The surface this nanobody covers is a loop carrying two prolines and two glutamates, together with two neighbouring helical stretches, one polar and the other more hydrophobic. It belongs to the S-adenosylmethionine decarboxylase proenzyme of the Microgenomates group, possibly just one domain of it. All the structures, and the effects of all the swaps, are inferred by computation rather than measured.

Target: MEPLRYHIIIDVNDVGDKELNDGPALSTFLNTLPGMIGMKVLNPPVVIEGVPENPGITGFVIIDFSHISIHTFTIYKKAMVDIFSCKKYSQEEALQAVLKHFNADRSKAKIKEVSWGL

Starting nanobody: EVQLVESGGGLVQPGGSLRLSCAASGFTFSSAYMAWFRQAPGKEREGVSGIFIYSGLTYYADSVKGRFTISSDNAKNTVYLQMNSLRPEDTAVYYCARLEYVEDDSGRLERYLYWGKGTLVTVSS

The two are predicted to dock like this:
Amino acid sequence: MEPLRYHIIIDVNDVGDKELNDGPALSTFLNTLPGMIGMKVLNPPVVIEGVPENPGITGFVIIDFSHISIHTFTIYKKAMVDIFSCKKYSQEEALQAVLKHFNADRSKAKIKEVSWGL
Amino acid sequence: EVQLVESGGGLVQPGGSLRLSCAASGFTFSSAYMAWFRQAPGKEREGVSGIFIYSGLTYYADSVKGRFTISSDNAKNTVYLQMNSLRPEDTAVYYCARLEYVEDDSGRLERYLYWGKGTLVTVSS
């Protein structure tokens, strides 16, 4: 039996500079999002500030069923969320949590379910 | 027409200070991301510091953190780089840049835009 993969990508557009670069808030969000989708944090999130060539922040958290990453492109006013899990989760709950964190409405977001391993 | 004019370079001893200025024109300064880059002889151009003019949010290369400070004066359309505790490895031509990011067909962000002519900083005893 092949392992199941539930992988979504969420792009949030027109996000403010403050929301895109608040490292402490992103760390808190990565600590809380897994519980909202039925997962447990296995290691505290890592959040790293980008370089002048690519301003933004990158956060990563290891969860009991794989991982979540968030990357922000501040110049492009965009946040990119990657939720990879071998356990099924509610895409809608994940999307609503992401929208709330970035102070964005649904019209600013795109969500795709990704099939890979091709 | 975008114009970026750097000034303030010169010869300074190790441990010294310099302040670079970049006068900008030809674009909406208040909404820009402005940056300083540098290029030492035989090396590639590297990012030093950047500032979002609107929000004041700043970024620094690890090699200059705690020594360099980027700032701006929106009324004068000018960006500054205060360089303290200078070291010989800071010797380079310093360029002011206005960065734009353009997404290509593959989804890659292209980091490029307008450069000034540069101002030479030499740190030597």

Numbering is sequential along each chain, not by an antibody scheme. The binder's Y33, F52 and Y59 gather around the target's P55, while its CDR3 lies against the target's I75 and Y76. Each round alters the reference, meaning the best design so far, which is at first the starting nanobody.

Round 1 swaps L to S at position 99, in CDR3. As far as binding the target goes, this is predicted to be detrimental. The leucine only grazes the target's P52 and E53, yet with serine the binder has no reliable placement. Such light contacts hardly explain the loss; perhaps the leucine also supports the shape of CDR3.

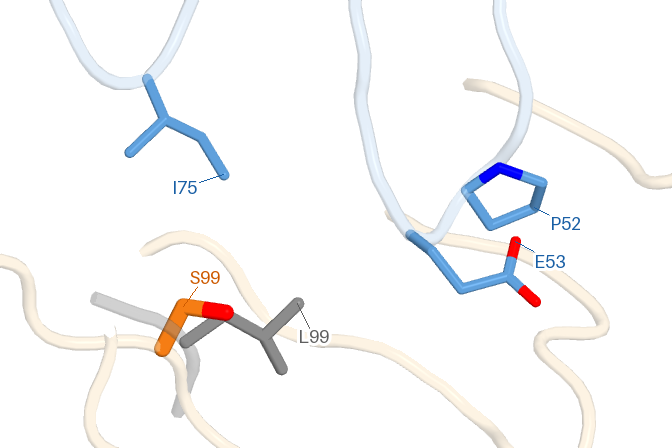
L to S at position 99 near the target's P52, E53 and I75, with the old side chain gray, the new one orange and target residues blue. Dashes in these pictures mark polar contacts in a single prediction; the text follows the consensus of the predictions, so the two can differ.

Round 2 swaps L to F at position 109, also in CDR3. The variant is expected to match the reference as a binder. Either side chain rests against the target's Y76, so the aromatic ring finds no new partner. The binder's E103 loses its hydrogen bond to Y76, at no evident net cost. The leucine stays.

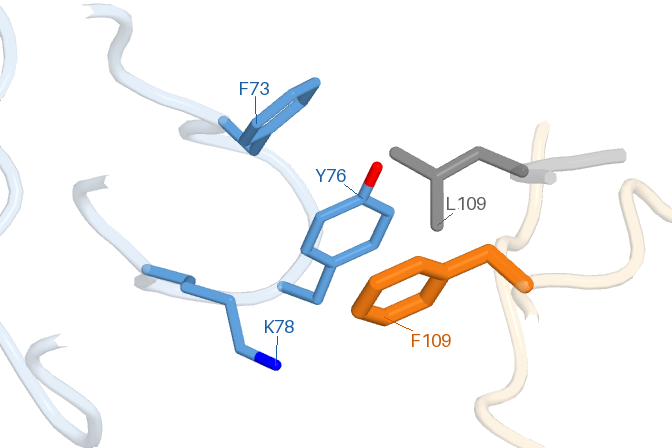
L to F at position 109, with the target's F73, Y76 and K78.

Round 3 combines Y to E at position 59 with Y to Q at position 101. Relative to the reference, the predicted interaction is far weaker, and no dependable pose emerges. The binder's Y59 had lain across the target's E49, P52, P55 and G56, hydrogen bonding to N21 and the G56 backbone. Its Y101 had covered the target's I75 and Y76 and bonded to the E53 backbone. Two rings go at once, and an acid may end up near the target's E49, so the blame cannot be divided.

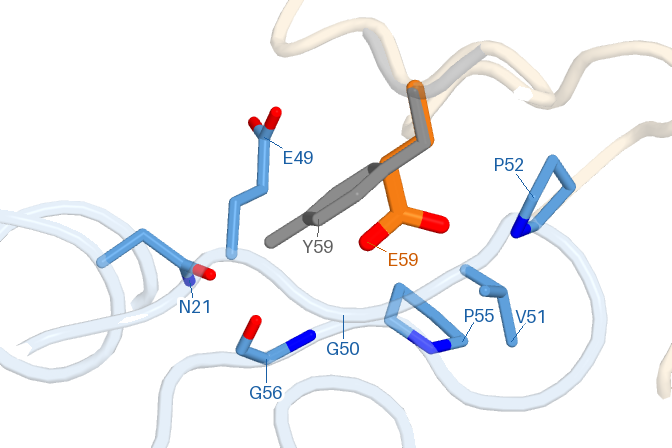
Y to E at position 59, laid onto the earlier pose, with the target's N21, E49, P52, P55 and G56.

Round 4 makes two swaps, Y to R at position 33 and F to L at position 52. With both made, the binder is expected to grip more loosely than the reference. In CDR1, Y33 had bonded to the backbone of the target's P52 and leaned on P55 and I75; in CDR2, F52 had met the target's P55, T74 and I75. The variant's position is uncertain, but a flexible charged chain and a smaller aliphatic one plausibly cover this nonpolar patch less well.

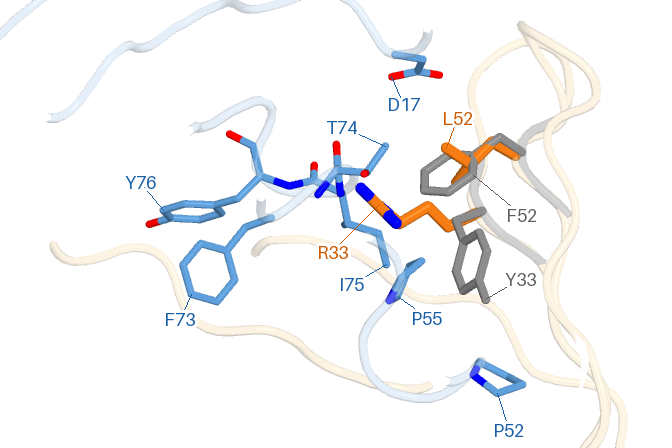
Y to R at position 33 and F to L at position 52, laid onto the earlier pose, with the target's P52, P55, T74 and I75.

Round 5 swaps L to G at position 57, in CDR2. This has essentially no effect on predicted binding. The leucine touches the target's N21, whereas glycine makes no lasting contact, and the bond from the binder's E103 to the target's Y76 drops out again. The leucine apparently contributes little, though it remains in the reference.

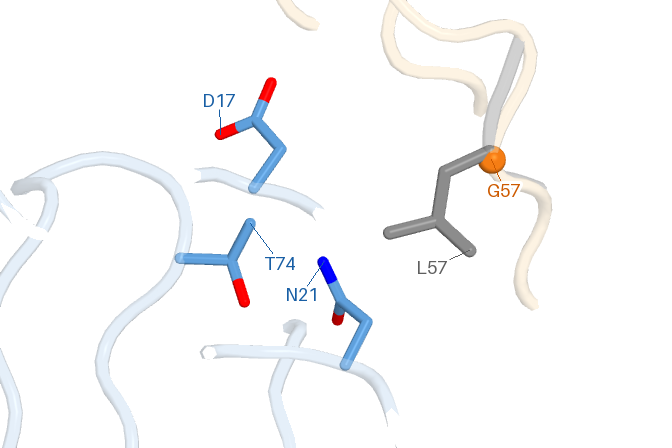
L to G at position 57, with the target's D17, N21 and T74.

Round 6 pairs Y to S at position 33 with L to M at position 113. For binding, the pair is predicted to be severely detrimental, leaving no trustworthy pose. The binder's L113 has no regular contact with the target, so suspicion falls on position 33, where serine is too short to replace the ring against the target's P55 and I75. Neither swap is tested alone, however.

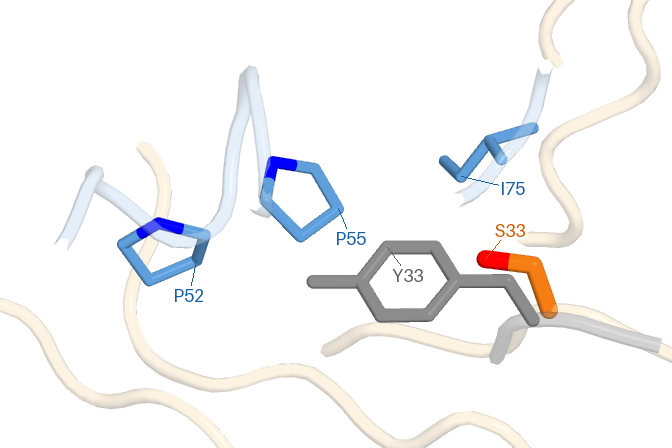
Y to S at position 33, laid onto the earlier pose, with the target's P52, P55 and I75.

Round 7 swaps G to L at position 50 and Y to D at position 59. The reference is expected to remain much the better binder. The binder's G50 just brushes the target's P52, and a leucine there may crowd the loop. Aspartate, meanwhile, removes the ring from the target's P55 and G56 and could repel E49. The variant cannot be placed reliably, so both explanations are conjecture.

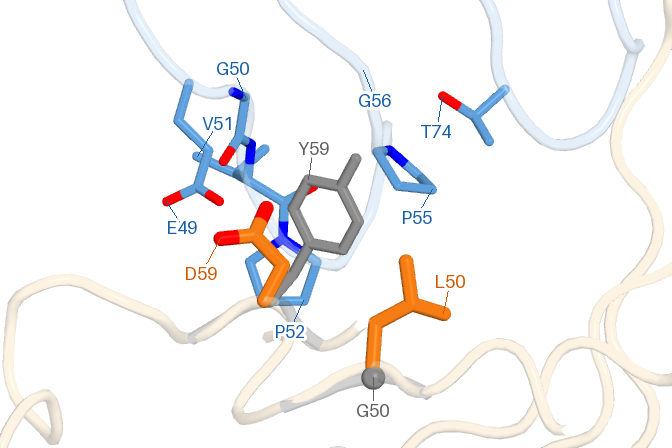
G to L at position 50 and Y to D at position 59, laid onto the earlier pose, with the target's E49, P52, P55 and G56.

Round 8 combines L to D at position 99 with Y to F at position 101. The modelled interaction is weaker than that of the reference. Phenylalanine keeps the contact with the target's I75 and Y76 but loses the bond to the E53 backbone, and the aspartate now sits against I75, a poor neighbour for a charge. The binder's R111 gains contact with the target's Y76, while its S55 and E103 lose their bonds to the target's D17 and Y76. A polar residue at 99 would fit round 1 as the cause, but it is not isolated here.

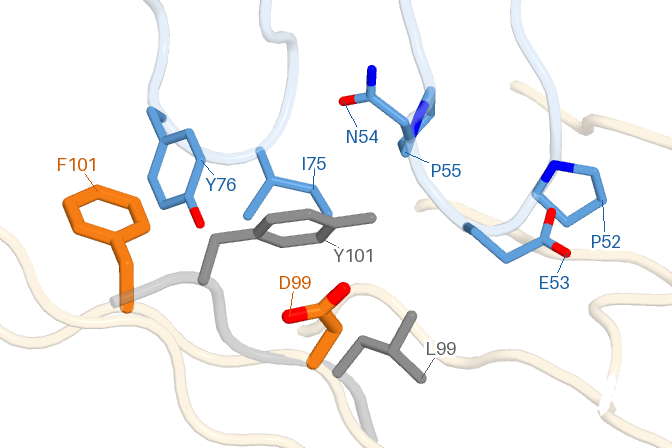
L to D at position 99 and Y to F at position 101, with the target's P52, E53, I75 and Y76.

Round 9 swaps Y to P at position 101. Once this is made, the binder is predicted to hold the target more tightly than the reference does. Proline still nestles against the target's I75 and Y76, without the bond to the E53 backbone. The binder's Y59 gains a hydrogen bond to the target's T74, and its E103 loses the one to Y76. A compact nonpolar ring evidently suffices, and proline may also stiffen CDR3 in a useful shape. This variant becomes the reference.

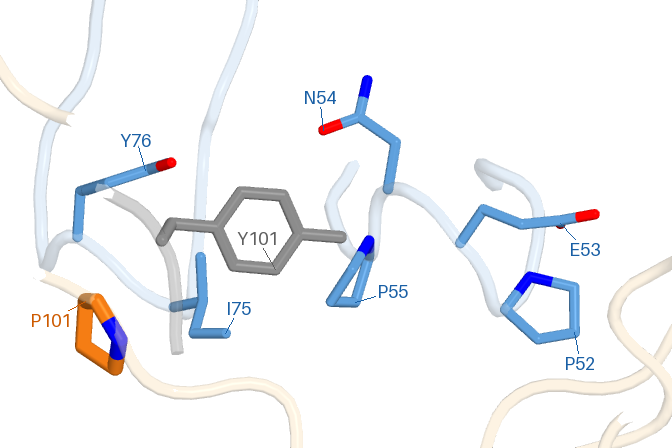
Y to P at position 101, with the target's E53, I75 and Y76.

Round 10 swaps Y to F at position 59. Predicted binding is about unchanged. The hydrogen bonds to the target's N21, T74 and G56 backbone all go, as does the contact with P52, but the ring still lies on E49, P55 and G56. The ring therefore seems to matter more than its hydroxyl, perhaps because those bonds only replace ones made with water. The reference keeps its tyrosine.

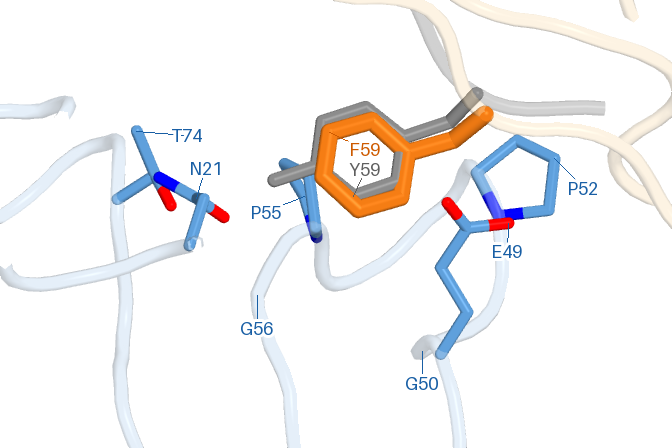
Y to F at position 59, with the target's N21, E49, P55, G56 and T74.

Round 11 pairs F to I at position 52 with P to Y at position 101. The combination is computed to be detrimental to binding. Of the target's P55, T74 and I75, isoleucine reaches only T74. The restored tyrosine touches the target's I75 but not Y76, and the binder's Y59 loses its bond to the target's G56 backbone. Undoing round 9 probably costs something, so the isoleucine's share is unclear.

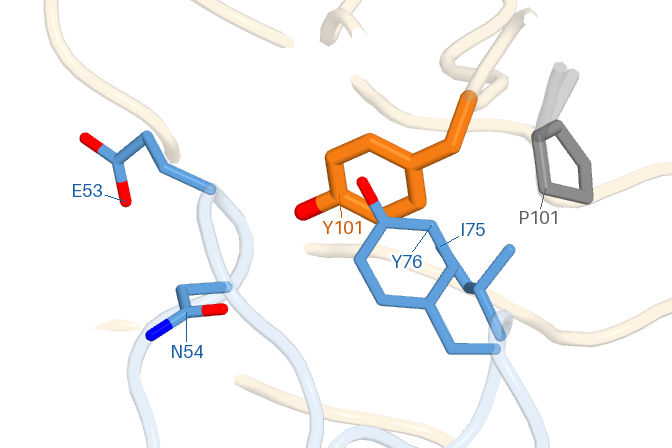
P to Y at position 101, with the target's E53, I75 and Y76.

Round 12 swaps L to Y at position 57 and Y to F at position 59. This variant is expected to outperform the reference as a binder. Where leucine met only the target's N21, tyrosine spreads over D17, K18 and N21. F59 gives up the hydrogen bonds and keeps to the target's P55 and G56. Since that swap alone was neutral on the same reference, the gain most likely comes from the broader ring at 57 lying along the helix. Both swaps are carried forward.

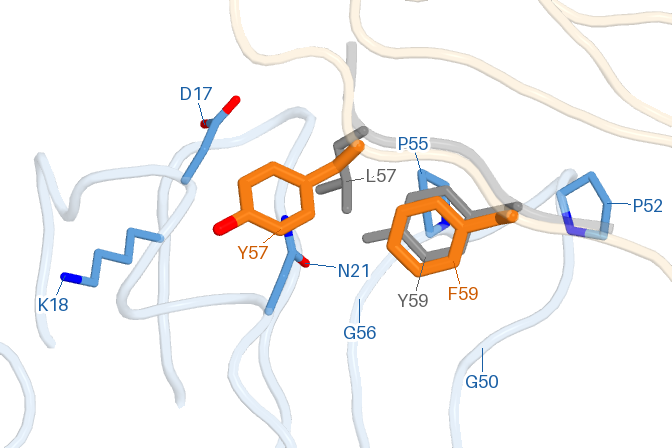
L to Y at position 57 and Y to F at position 59, with the target's D17, K18, N21, P55 and G56.

Round 13 combines F to L at position 52 with L to P at position 99. Against the reference, the predicted interaction is much weaker. L52 touches the target's D17 and T74, abandoning P55 and I75. The binder's L99, which by now rests on the target's E53 and I75, keeps only I75 as a proline. The hydrogen bond to the target's E53 backbone passes from the binder's R111 to its Y112, hinting that CDR3 has shifted. Either swap could be responsible.

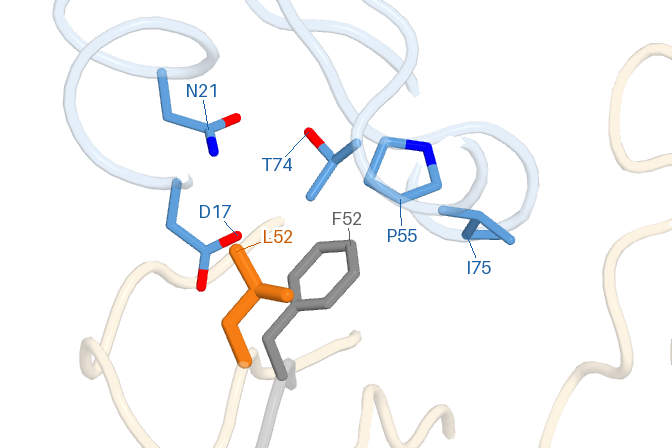
F to L at position 52, with the target's D17, P55, T74 and I75.

Round 14 swaps S to N at position 55, in CDR2. With this change, the binder is expected to grip far more loosely than the reference. Asparagine still hydrogen bonds to the target's D17, though without serine's close fit, and the binder's Y54 now bonds to and touches D17 as well. These contacts do not account for so large a loss; the turn may simply need a small residue.

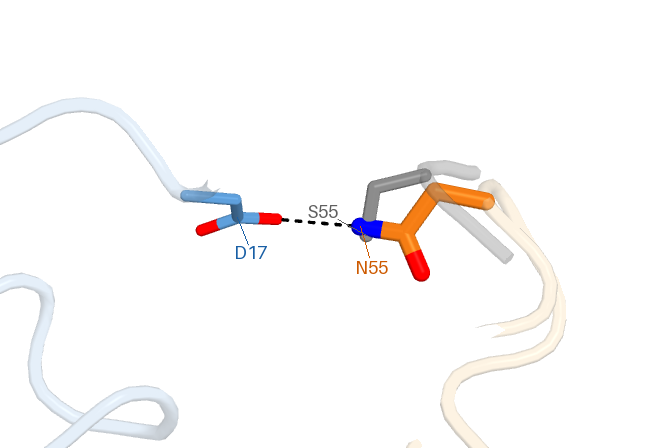
S to N at position 55, with the target's D17.

Round 15 swaps Y to F at position 57 and R to L at position 111. Together they improve predicted binding. F57 covers the target's D17, K18 and N21 just as tyrosine did. L111 trades arginine's bond to the target's E53 backbone for contact with I75 and Y76, while a backbone bond from the binder's E110 to Y76 disappears. Extra nonpolar burial is an attractive explanation, but neither swap is isolated. Both enter the reference.

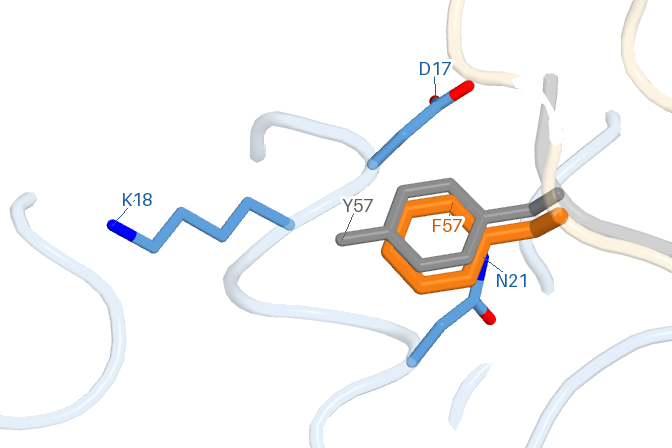
Y to F at position 57, with the target's D17, K18 and N21.

Round 16 pairs S to M at position 55 with F to Y at position 59. For binding the target, the pair is predicted to be detrimental. Methionine loses the hydrogen bond to the target's D17 and scarcely reaches it. Y59 recovers its bonds to the target's N21 and G56 backbone and adds contact with the target's E49 and G50. Rounds 10 and 14 point to position 55 as the likelier cause, without proving it.

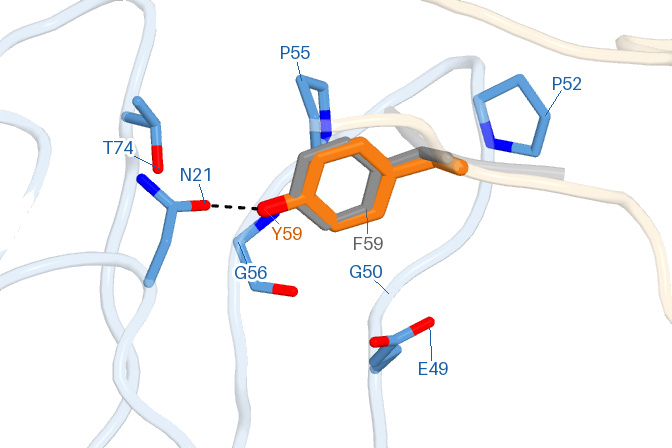
F to Y at position 59, with the target's N21, E49, G50, P55 and G56.

The best design overall is the one from round 15, carrying F57, F59, P101 and L111. Its modelled interface is confident, and it is predicted to bind far better than the starting nanobody.

Final nanobody: EVQLVESGGGLVQPGGSLRLSCAASGFTFSSAYMAWFRQAPGKEREGVSGIFIYSGFTFYADSVKGRFTISSDNAKNTVYLQMNSLRPEDTAVYYCARLEPVEDDSGRLELYLYWGKGTLVTVSS

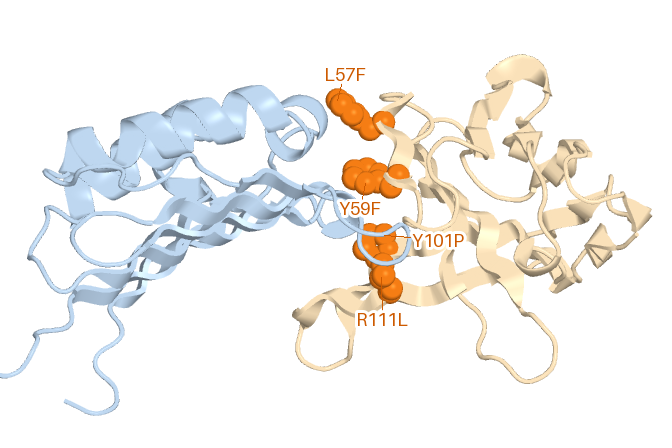
The final complex, with the target pale blue, the binder pale orange and the side chains that differ from the start as orange spheres.

What the predictions favor on this target is broad nonpolar cover with a few polar anchors. They favor keeping the binder's Y33 and F52 over the target's P55 and I75, although both were only ever replaced alongside other swaps. Position 59 suits a ring, with or without a hydroxyl, on the target's P55 and G56, and position 57 suits one along the target's D17, K18 and N21. Around the target's I75 and Y76, the preferred set is the binder's L99, P101 and L111, with leucine or phenylalanine at 109. The binder's S55 is best left small and bonded to the target's D17, while the framework's F37 and G47, never varied, hold the target's E53. The predictions discourage polar residues at 99, longer side chains at 55, and combinations that strip the ring from 33, 52 or 59, including those that put an acid at 59.